# Reshaping a minibinder against a Dabb family protein

The starting design is a helical minibinder of 91 residues, and the modelling cannot settle where it sits on its target, a Dabb family protein from Bacillaceae. All structures and outcomes here are predicted; none has been measured.

Target sequence: MVEHLTFINFGNEEIEDKKVDLIDKIKAFNNHIPGVIDAQAGENFKEGFDFGISIRFKDKKSFEEYIPHPKHQEVASLLREMEMSDFTVVDFEF

Starting binder: QRFVSESEKRRVLSRFARLASRILREAEDGDPPERDLLEVVDAAIELARAYAGDRELARALRDLAISIRITGGGWAELREMLLDILRKARQ

Predicted complex (target, then binder):
Amino acid sequence: MVEHLTFINFGNEEIEDKKVDLIDKIKAFNNHIPGVIDAQAGENFKEGFDFGISIRFKDKKSFEEYIPHPKHQEVASLLREMEMSDFTVVDFEF
Amino acid sequence: QRFVSESEKRRVLSRFARLASRILREAEDGDPPERDLLEVVDAAIELARAYAGDRELARALRDLAISIRITGGGWAELREMLLDILRKARQ
């Protein structure tokens, strides 16, 4: 299996409606993207990064096919509008 | 909002420009290694924070970082983004 973790700071509070849309689109990934086992996203309720995304894939091939997938590109387009001030990514197998 | 000194702005701009220019030169024979692209992402994020008041430049830097780390843009697209950022940074 593959875990794809993304942590984001948005630096602008005026994007609350976009955050809701982002969460809804990510949580729907396992319905639309082959090989996604689970997808979760949400605001951090502690100190640190503002927002977290966790997507679990069956294997590396499924992760590679996710990158160009139209539903993932929709999320990327929304992220471009949201003015991220910082982000980091961790990818690992288990 | 963070205040950034002019010497710090010059330092982060110089780092980004050196990394971007090196990658542009070395990739004439093929795609740049992922490690080099990830270094550029780190430099781009730092530069975007230092130049937050220049909204066009900061947006272009964030778009580059998203293309490298999130959407997996092809080298032809990334190359044009790097060149555009270097032009913007000279203004």
């Amino acid at each position: 299996m593959v875990e794809h973790l993304t942590f984001i700071n948005f630096g602008n509070e005026e994007i609350e409606d976009k955050k809701v849309d982002l969460i809804d689109k990510i949580k729907a990934f396992n319905n639309h993207i082959p090989g996604v086992i689970d997808a979760q996203a949400g605001e951090n309720f502690k100190e640190g990064f503002d927002f977290g995304i966790s997507i679990r894939f069956k294997d590396k091939k499924s992760f590679e096919e996710y990158i160009p997938h139209p539903k993932h590109q929709e999320v990327a387009s929304l992220l471009r509008e949201m003015e991220m001030s910082d982000f980091t990514v961790v990818d690992f197998e288990f | 909002q963070r205040f950034v000194s002019e010497s710090e702005k010059r330092r982060v701009l110089s780092r980004f420009a050196r990394l971007a220019s090196r990658i542009l030169r070395e990739a004439e024979d093929g795609d740049p290694p992922e490690r080099d692209l990830l270094e550029v992402v780190d430099a781009a994020i730092e530069l975007a924070r230092a130049y937050a008041g220049d909204r066009e430049l900061a947006r272009a830097l964030r778009d580059l970082a998203i293309s490298i780390r999130i959407t997996g843009g092809g080298w032809a697209e990334l190359r044009e983004m790097l060149l555009d950022i270097l032009r913007k940074a000279r203004q």

Each step makes swaps in the best design so far and is judged against it. Swapped residues always belong to the binder.

## Step 1: Positions 71 and 73

The swaps are threonine 71 to aspartate in helix 3 and glycine 73 to lysine in the following loop. Neither old residue has a reliable contact. Predicted affinity is higher, and both are kept.

Asp71 forms a salt bridge with target Arg80, which Lys73 only grazes. The charge pair plausibly anchors the helix, though this step cannot separate the swaps.

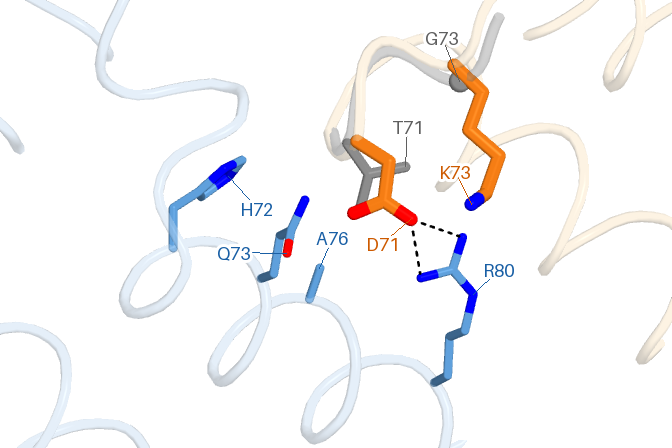
Threonine 71 to aspartate and glycine 73 to lysine near target Ala76 and Arg80, with old side chains gray, new ones orange and target residues blue. In every panel, a dashed line is a polar contact in that particular model; some don't hold up in repeat predictions, and the text doesn't count them.

## Step 2: Positions 45 and 66

Isoleucine 45 to alanine in helix 2 comes with isoleucine 66 to glutamate in helix 3. Ile45 rests on target Asp86 and Phe87, and Ile66 on target Arg80 and Met84. The pair is expected to hurt badly and is dropped.

The binder loses its defined placement, probably because one hydrophobic contact shrinks while the other acquires a charge.

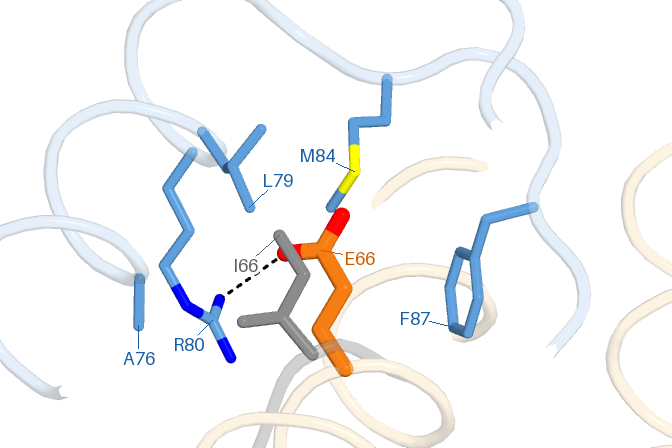
Isoleucine 66 to glutamate beside target Leu79, Arg80 and Met84.

## Step 3: Positions 65 and 71

Helix 3 takes alanine 65 to arginine and aspartate 71 to asparagine. Ala65 lies against target Phe87, while Asp71 pairs with target Arg80. This scores far below the best design so far.

No dependable binding arrangement emerges. Arginine may be too bulky here, and neutral asparagine cannot keep a salt bridge; either could be responsible.

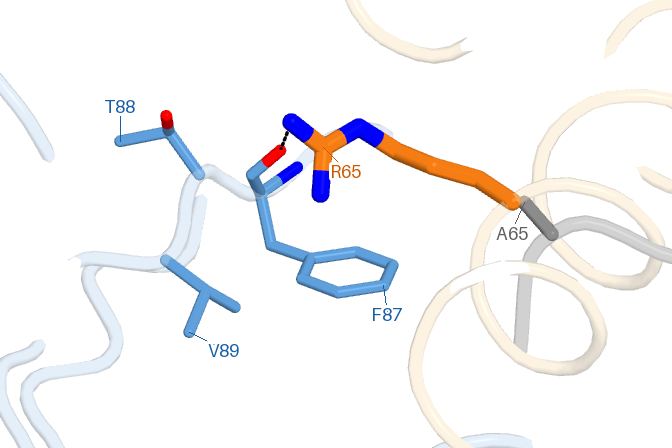
Alanine 65 to arginine near target Phe87, Thr88 and Val89.

## Step 4: Position 45

Isoleucine 45 to leucine reshapes the side chain touching target Asp86 and Phe87. The swap is expected to help and carries forward.

Leu45 stays against Phe87, and binder Arg49 gains a hydrogen bond to the backbone of target Ser85. Moving the side chain's branch outward may let helix 2 settle better along this strand.

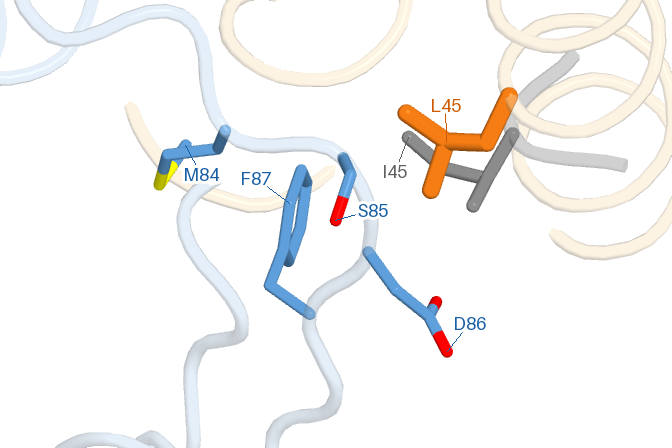
Isoleucine 45 to leucine beside target Ser85, Asp86 and Phe87.

## Step 5: Position 7

Serine 7 to glutamate alters a helix 1 residue with no lasting target contact. Predicted affinity is about the same, so serine stays.

Glutamate finds no partner on the target either, which probably explains why the charge matters little.

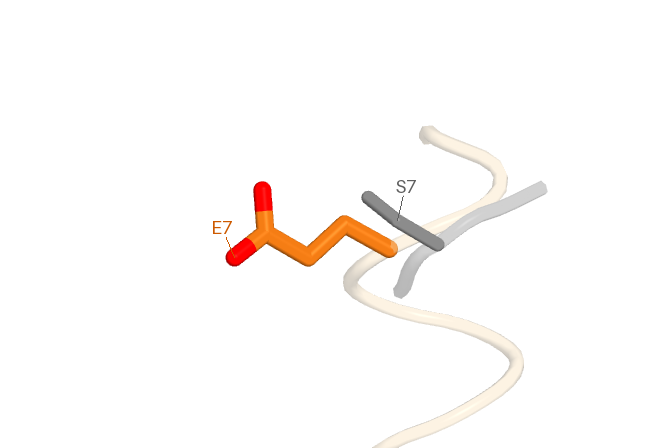
Serine 7 to glutamate, with no target residue near enough to draw.

## Step 6: Position 70

Next is isoleucine 70 to phenylalanine, where helix 3 leans on target Phe87. The variant scores below the best design so far and is set aside.

The ring contacts target Leu79 instead. It may be too large for the space isoleucine occupies beside Phe87.

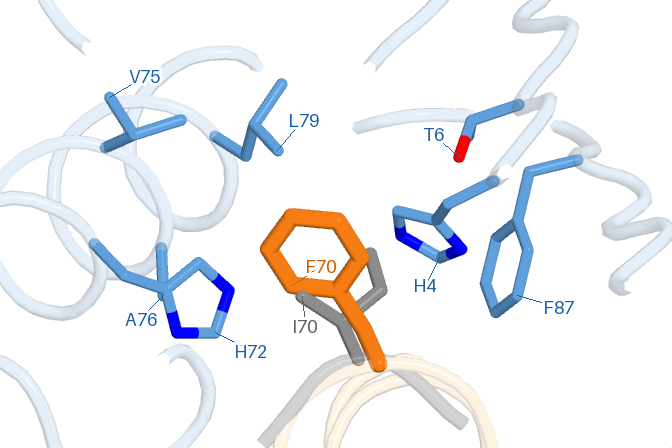
Isoleucine 70 to phenylalanine among target residues including Ala76, Leu79 and Phe87.

## Step 7: Positions 23 and 59

Isoleucine 23 to valine in helix 1 accompanies arginine 59 to lysine in helix 3. Neither old residue consistently reaches the target. Together they are expected to help, and both stay.

Val23 remains off the interface, Lys59 brushes target Arg80, and binder Asp63 now rests against that arginine. A better fit there is plausible, but neither swap can be credited alone.

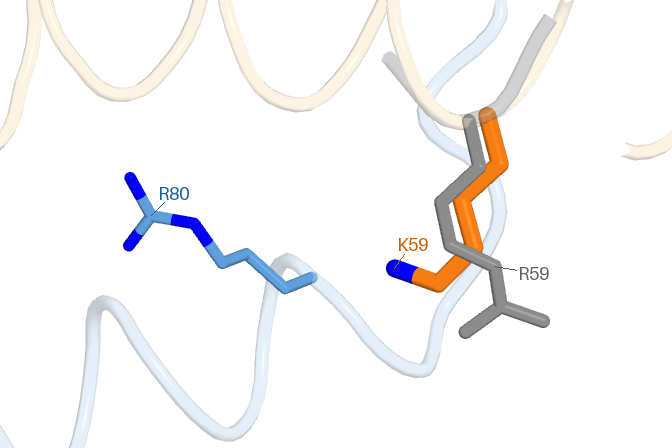
Arginine 59 to lysine near target Arg80.

## Step 8: Positions 66 and 67

This step combines isoleucine 66 to glutamine and serine 67 to glutamine. Ile66 nestles against target Leu79, Arg80 and Met84, and Ser67 hydrogen-bonds to Arg80. Predicted affinity is much lower.

Gln66 keeps those neighbors and adds hydrogen bonds to the target backbone at Ala76 and Arg80, but Gln67 hardly reaches Arg80. Other polar contacts appear, while helix 2 loses contacts with target Ser85 and Asp86. The new bonds seemingly cannot repay burying a polar group and disturbing the fit.

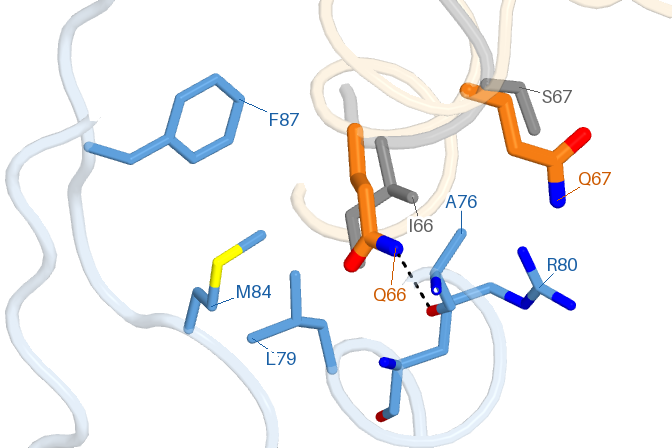
Isoleucine 66 and serine 67 to glutamine near target Leu79, Arg80 and Met84.

## Step 9: Positions 41 and 66

Valine 41 to alanine trims a helix 2 residue that skims target Phe87, and isoleucine 66 to valine shortens the one against target Leu79, Arg80 and Met84. The result scores far below the best design so far.

Ala41 falls out of contact, and Val66 meets Arg80 and Phe87. Binder Arg49 gains a salt bridge to target Asp86, but binder Arg69 loses its bridge to target Asp91. The smaller side chains may leave the interface underfilled.

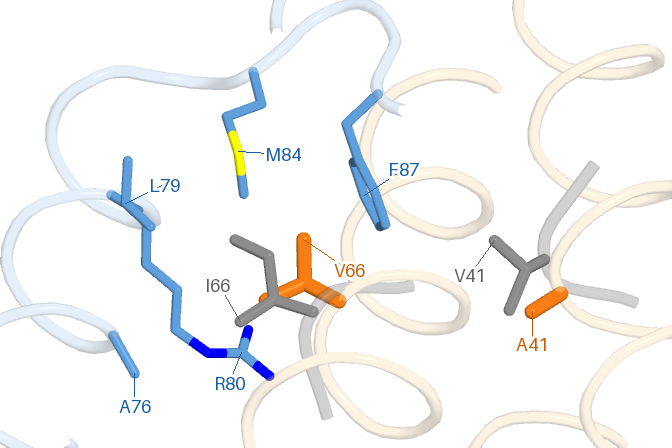
Isoleucine 66 to valine and valine 41 to alanine, with target Leu79, Met84 and Phe87.

## Step 10: Position 45

Leucine 45 to glutamate changes a residue now lying against target Asp86 and Phe87. This is expected to hurt severely.

The binder's position becomes uncertain. A carboxylate is likely repelled by Asp86 and poorly suited to covering an aromatic ring.

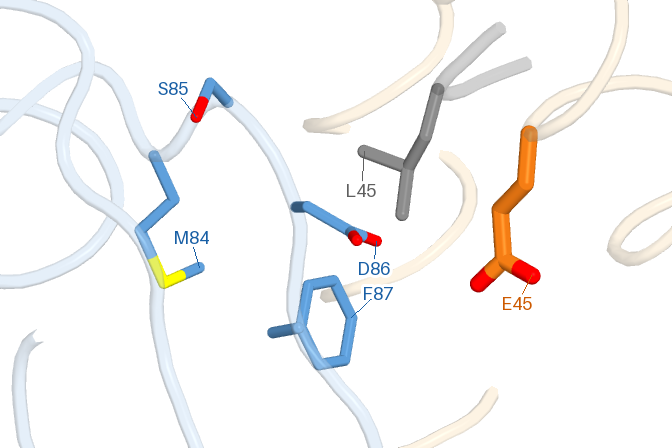
Leucine 45 to glutamate beside target Asp86 and Phe87.

## Step 11: Position 66

Isoleucine 66 to threonine is tried alone, at the contact with target Leu79, Arg80 and Met84. Predicted affinity is far lower.

Thr66 retains Arg80 and Met84 but misses Leu79, and binder Asp63 slips off Arg80. Together with the earlier variants, this suggests the site needs both isoleucine's bulk and its nonpolar character.

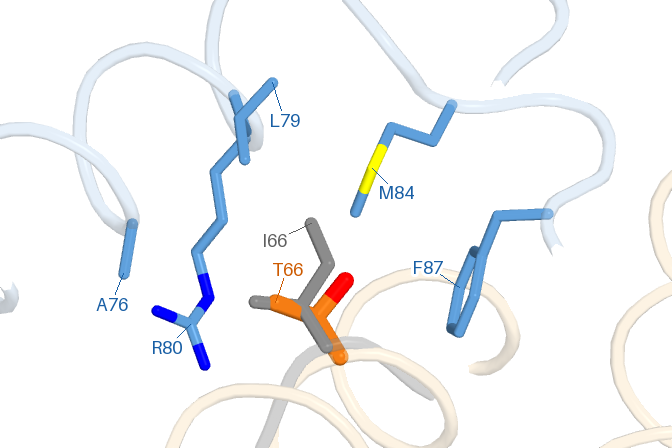
Isoleucine 66 to threonine near target Leu79, Arg80 and Met84.

## Step 12: Position 72

Glycine 72 to glutamine adds a side chain in the loop after helix 3, where glycine just brushes target Ile67. It scores above the best design so far and is adopted.

Gln72 lies against Ile67, probably using its methylene groups to extend the interface while its amide can stay hydrated.

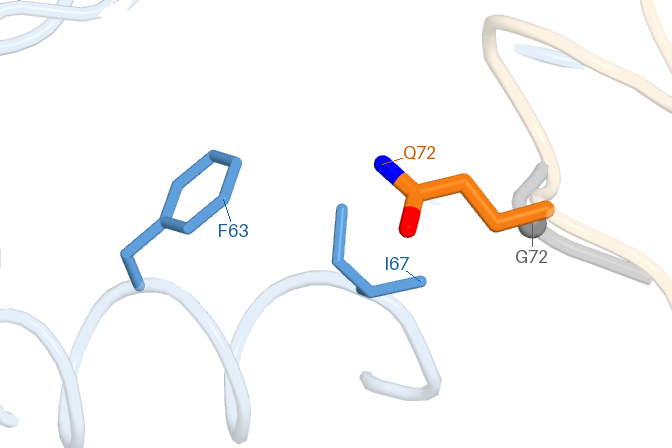
Glycine 72 to glutamine near target Phe63 and Ile67.

## Step 13: Positions 3 and 51

Phenylalanine 3 to tyrosine and tyrosine 51 to phenylalanine affect loop residues without persistent target contacts. The design scores about level, and neither is kept.

Both new rings remain outside the interface, so a hydroxyl more or less presumably matters little.

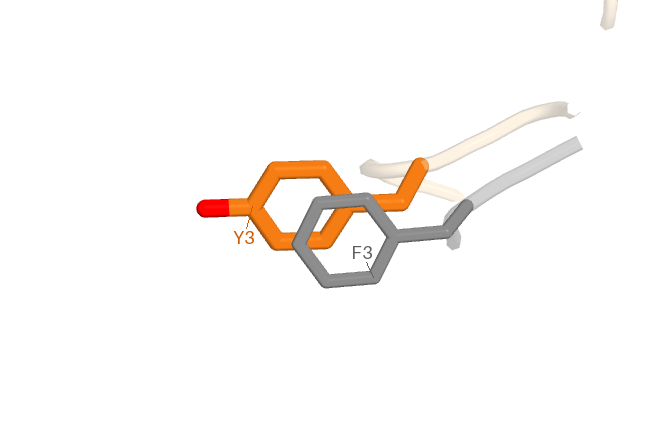
Phenylalanine 3 to tyrosine, with no target residue in drawing range.

## Step 14: Position 3

Phenylalanine 3 to tyrosine now comes alone, still away from the target. Predicted affinity is essentially unchanged, and phenylalanine remains.

Tyr3 again gains no contact. This suggests the previous pair did not hide opposing effects.

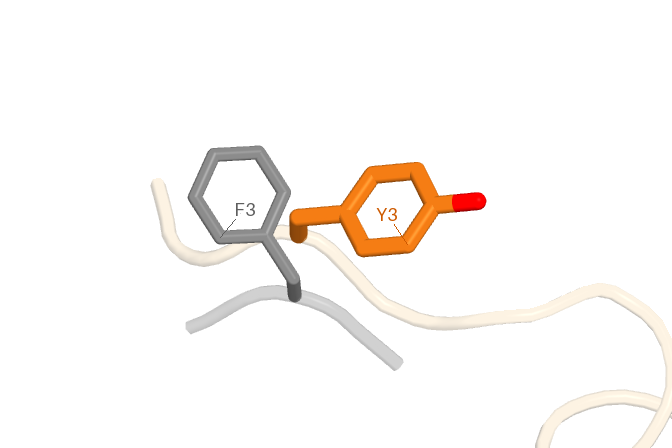
Phenylalanine 3 to tyrosine, too far from the target for its residues to appear.

## Step 15: Position 24

Leucine 24 to isoleucine changes a helix 1 residue that does not engage the target. It is expected neither to help nor to hurt, so leucine stays.

Ile24 is equally uninvolved, and the helix apparently accepts either shape.

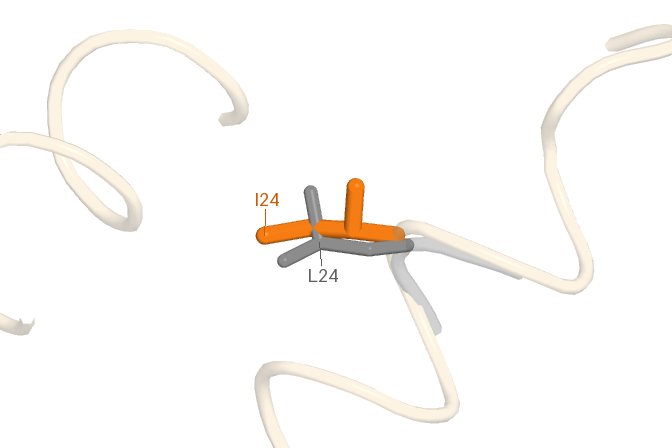
Leucine 24 to isoleucine, with no target residue close by.

## Step 16: Positions 62 and 63

Helix 3 receives arginine 62 to glutamine and aspartate 63 to threonine. The old residues touch target Glu83 and Arg80, respectively. This scores far below the best design so far.

Gln62 still meets Glu83, but Thr63 scarcely reaches Arg80, and binder Ser67 loses its hydrogen bond there. Each swap removes a charge opposite to its target neighbor's, a likely cost.

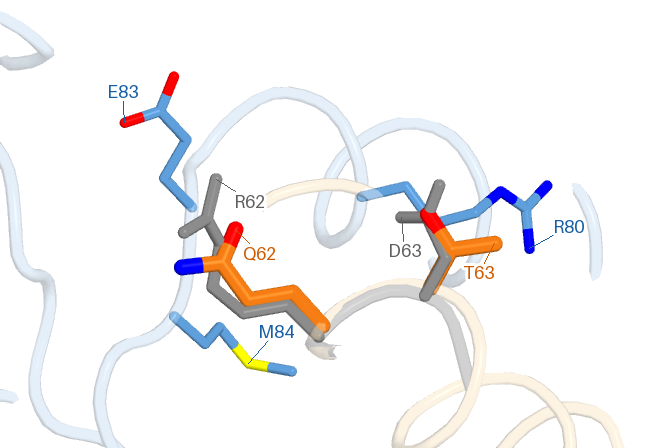
Arginine 62 to glutamine and aspartate 63 to threonine beside target Arg80 and Glu83.

## Step 17: Positions 27, 29, 42 and 81

The swaps are alanine 27 to glycine (helix 1), aspartate 29 to glutamate (a loop), aspartate 42 to arginine (helix 2) and methionine 81 to glutamate (helix 4). None of the old residues holds a target contact. Predicted affinity is higher, and all carry forward.

The replacements also stay off the interface, while binder Lys73 comes near the similarly charged target Arg80. These contacts do not explain the gain.

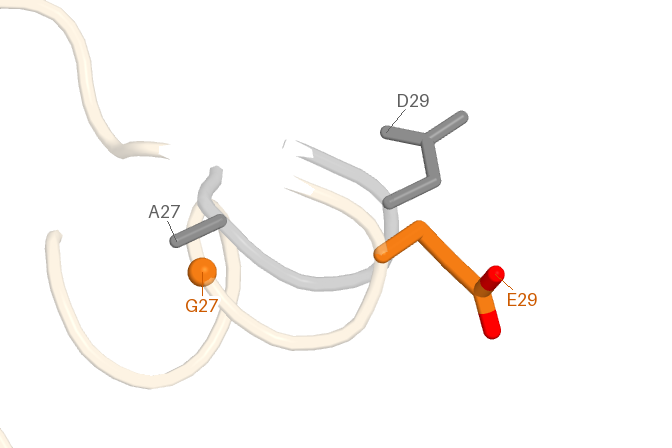
Alanine 27 to glycine and aspartate 29 to glutamate, with no target residue near enough to show.

## Step 18: Position 71

Aspartate 71 to isoleucine replaces the salt bridge partner of target Arg80. The swap is expected to hurt greatly.

Ile71 touches target Ala76 and makes a backbone hydrogen bond with target Gln73. However, the bridge is gone, binder Lys59 and Asp63 lose hydrogen bonds with Arg80, and binder Ile66 leaves target Leu79. Aspartate appears to hold helix 3 in register.

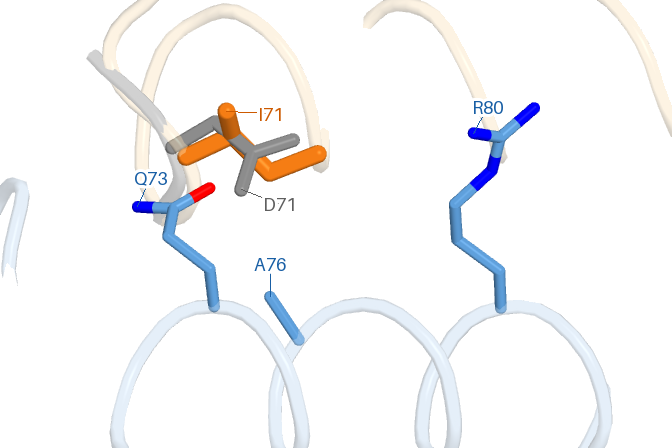
Aspartate 71 to isoleucine near target Gln73, Ala76 and Arg80.

## Step 19: Positions 62 and 69

Arginine 62 to histidine joins arginine 69 to valine in helix 3. Arg62 touches target Glu83; Arg69 lies across target Phe87 and Val89 and pairs with Asp91. Predicted affinity is much lower.

His62 contacts target Met84 and hydrogen-bonds to its backbone. Val69 keeps the nonpolar contacts without the salt bridge, and binder Asp63 and Ile70 lose packing. The missing bridge is a likely contributor, though it is not isolated here.

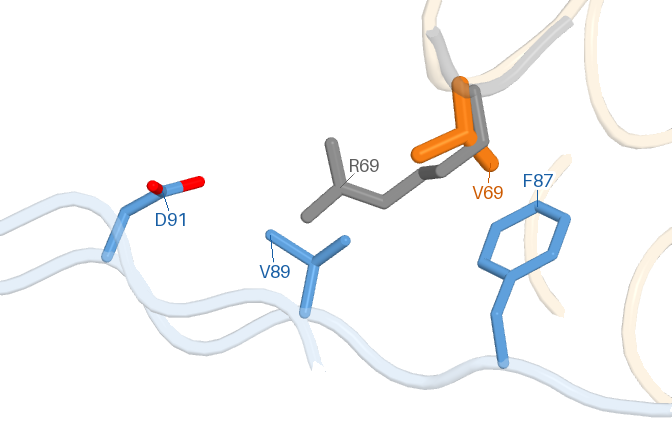
Arginine 69 to valine beside target Phe87, Val89 and Asp91.

## What the target wants

The best design overall comes from step 17 and includes the swaps from steps 1, 4, 7 and 12. It scores far above the start, with a confidently predicted interface.

Final binder: QRFVSESEKRRVLSRFARLASRVLREGEEGDPPERDLLEVVRAALELARAYAGDRELAKALRDLAISIRIDQKGWAELREELLDILRKARQ

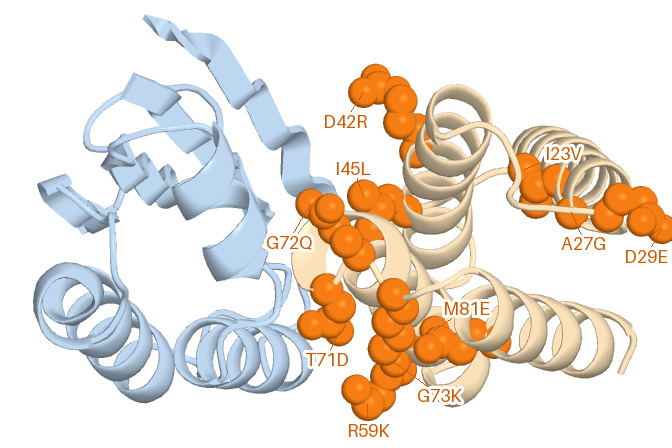
The final complex, with the target pale blue, the binder pale orange and side chains that differ from the start as orange spheres.

The predictions favor a closely fitted hydrophobic center carried mainly by helix 3. Binder Ile66 meets target Leu79, Arg80 and Met84, while binder Leu45, the small Ala65 and Ile70 gather around target Phe87. At the edge, binder Gln72 covers target Ile67.

Around that center they favor complementary polar groups. Target Arg80 takes a salt bridge from binder Asp71 and hydrogen bonds involving binder Lys59, Asp63 and Ser67. Binder arginines 49, 62 and 69 face target Asp86, Glu83 and Asp91, respectively.

They disfavor smaller or polar residues at binder position 66, an acid at 45, phenylalanine at 70 and losing the acid at 71. On the less certain evidence of paired swaps, they also argue against bulk at 65 and against removing the charges at 62, 63 and 69.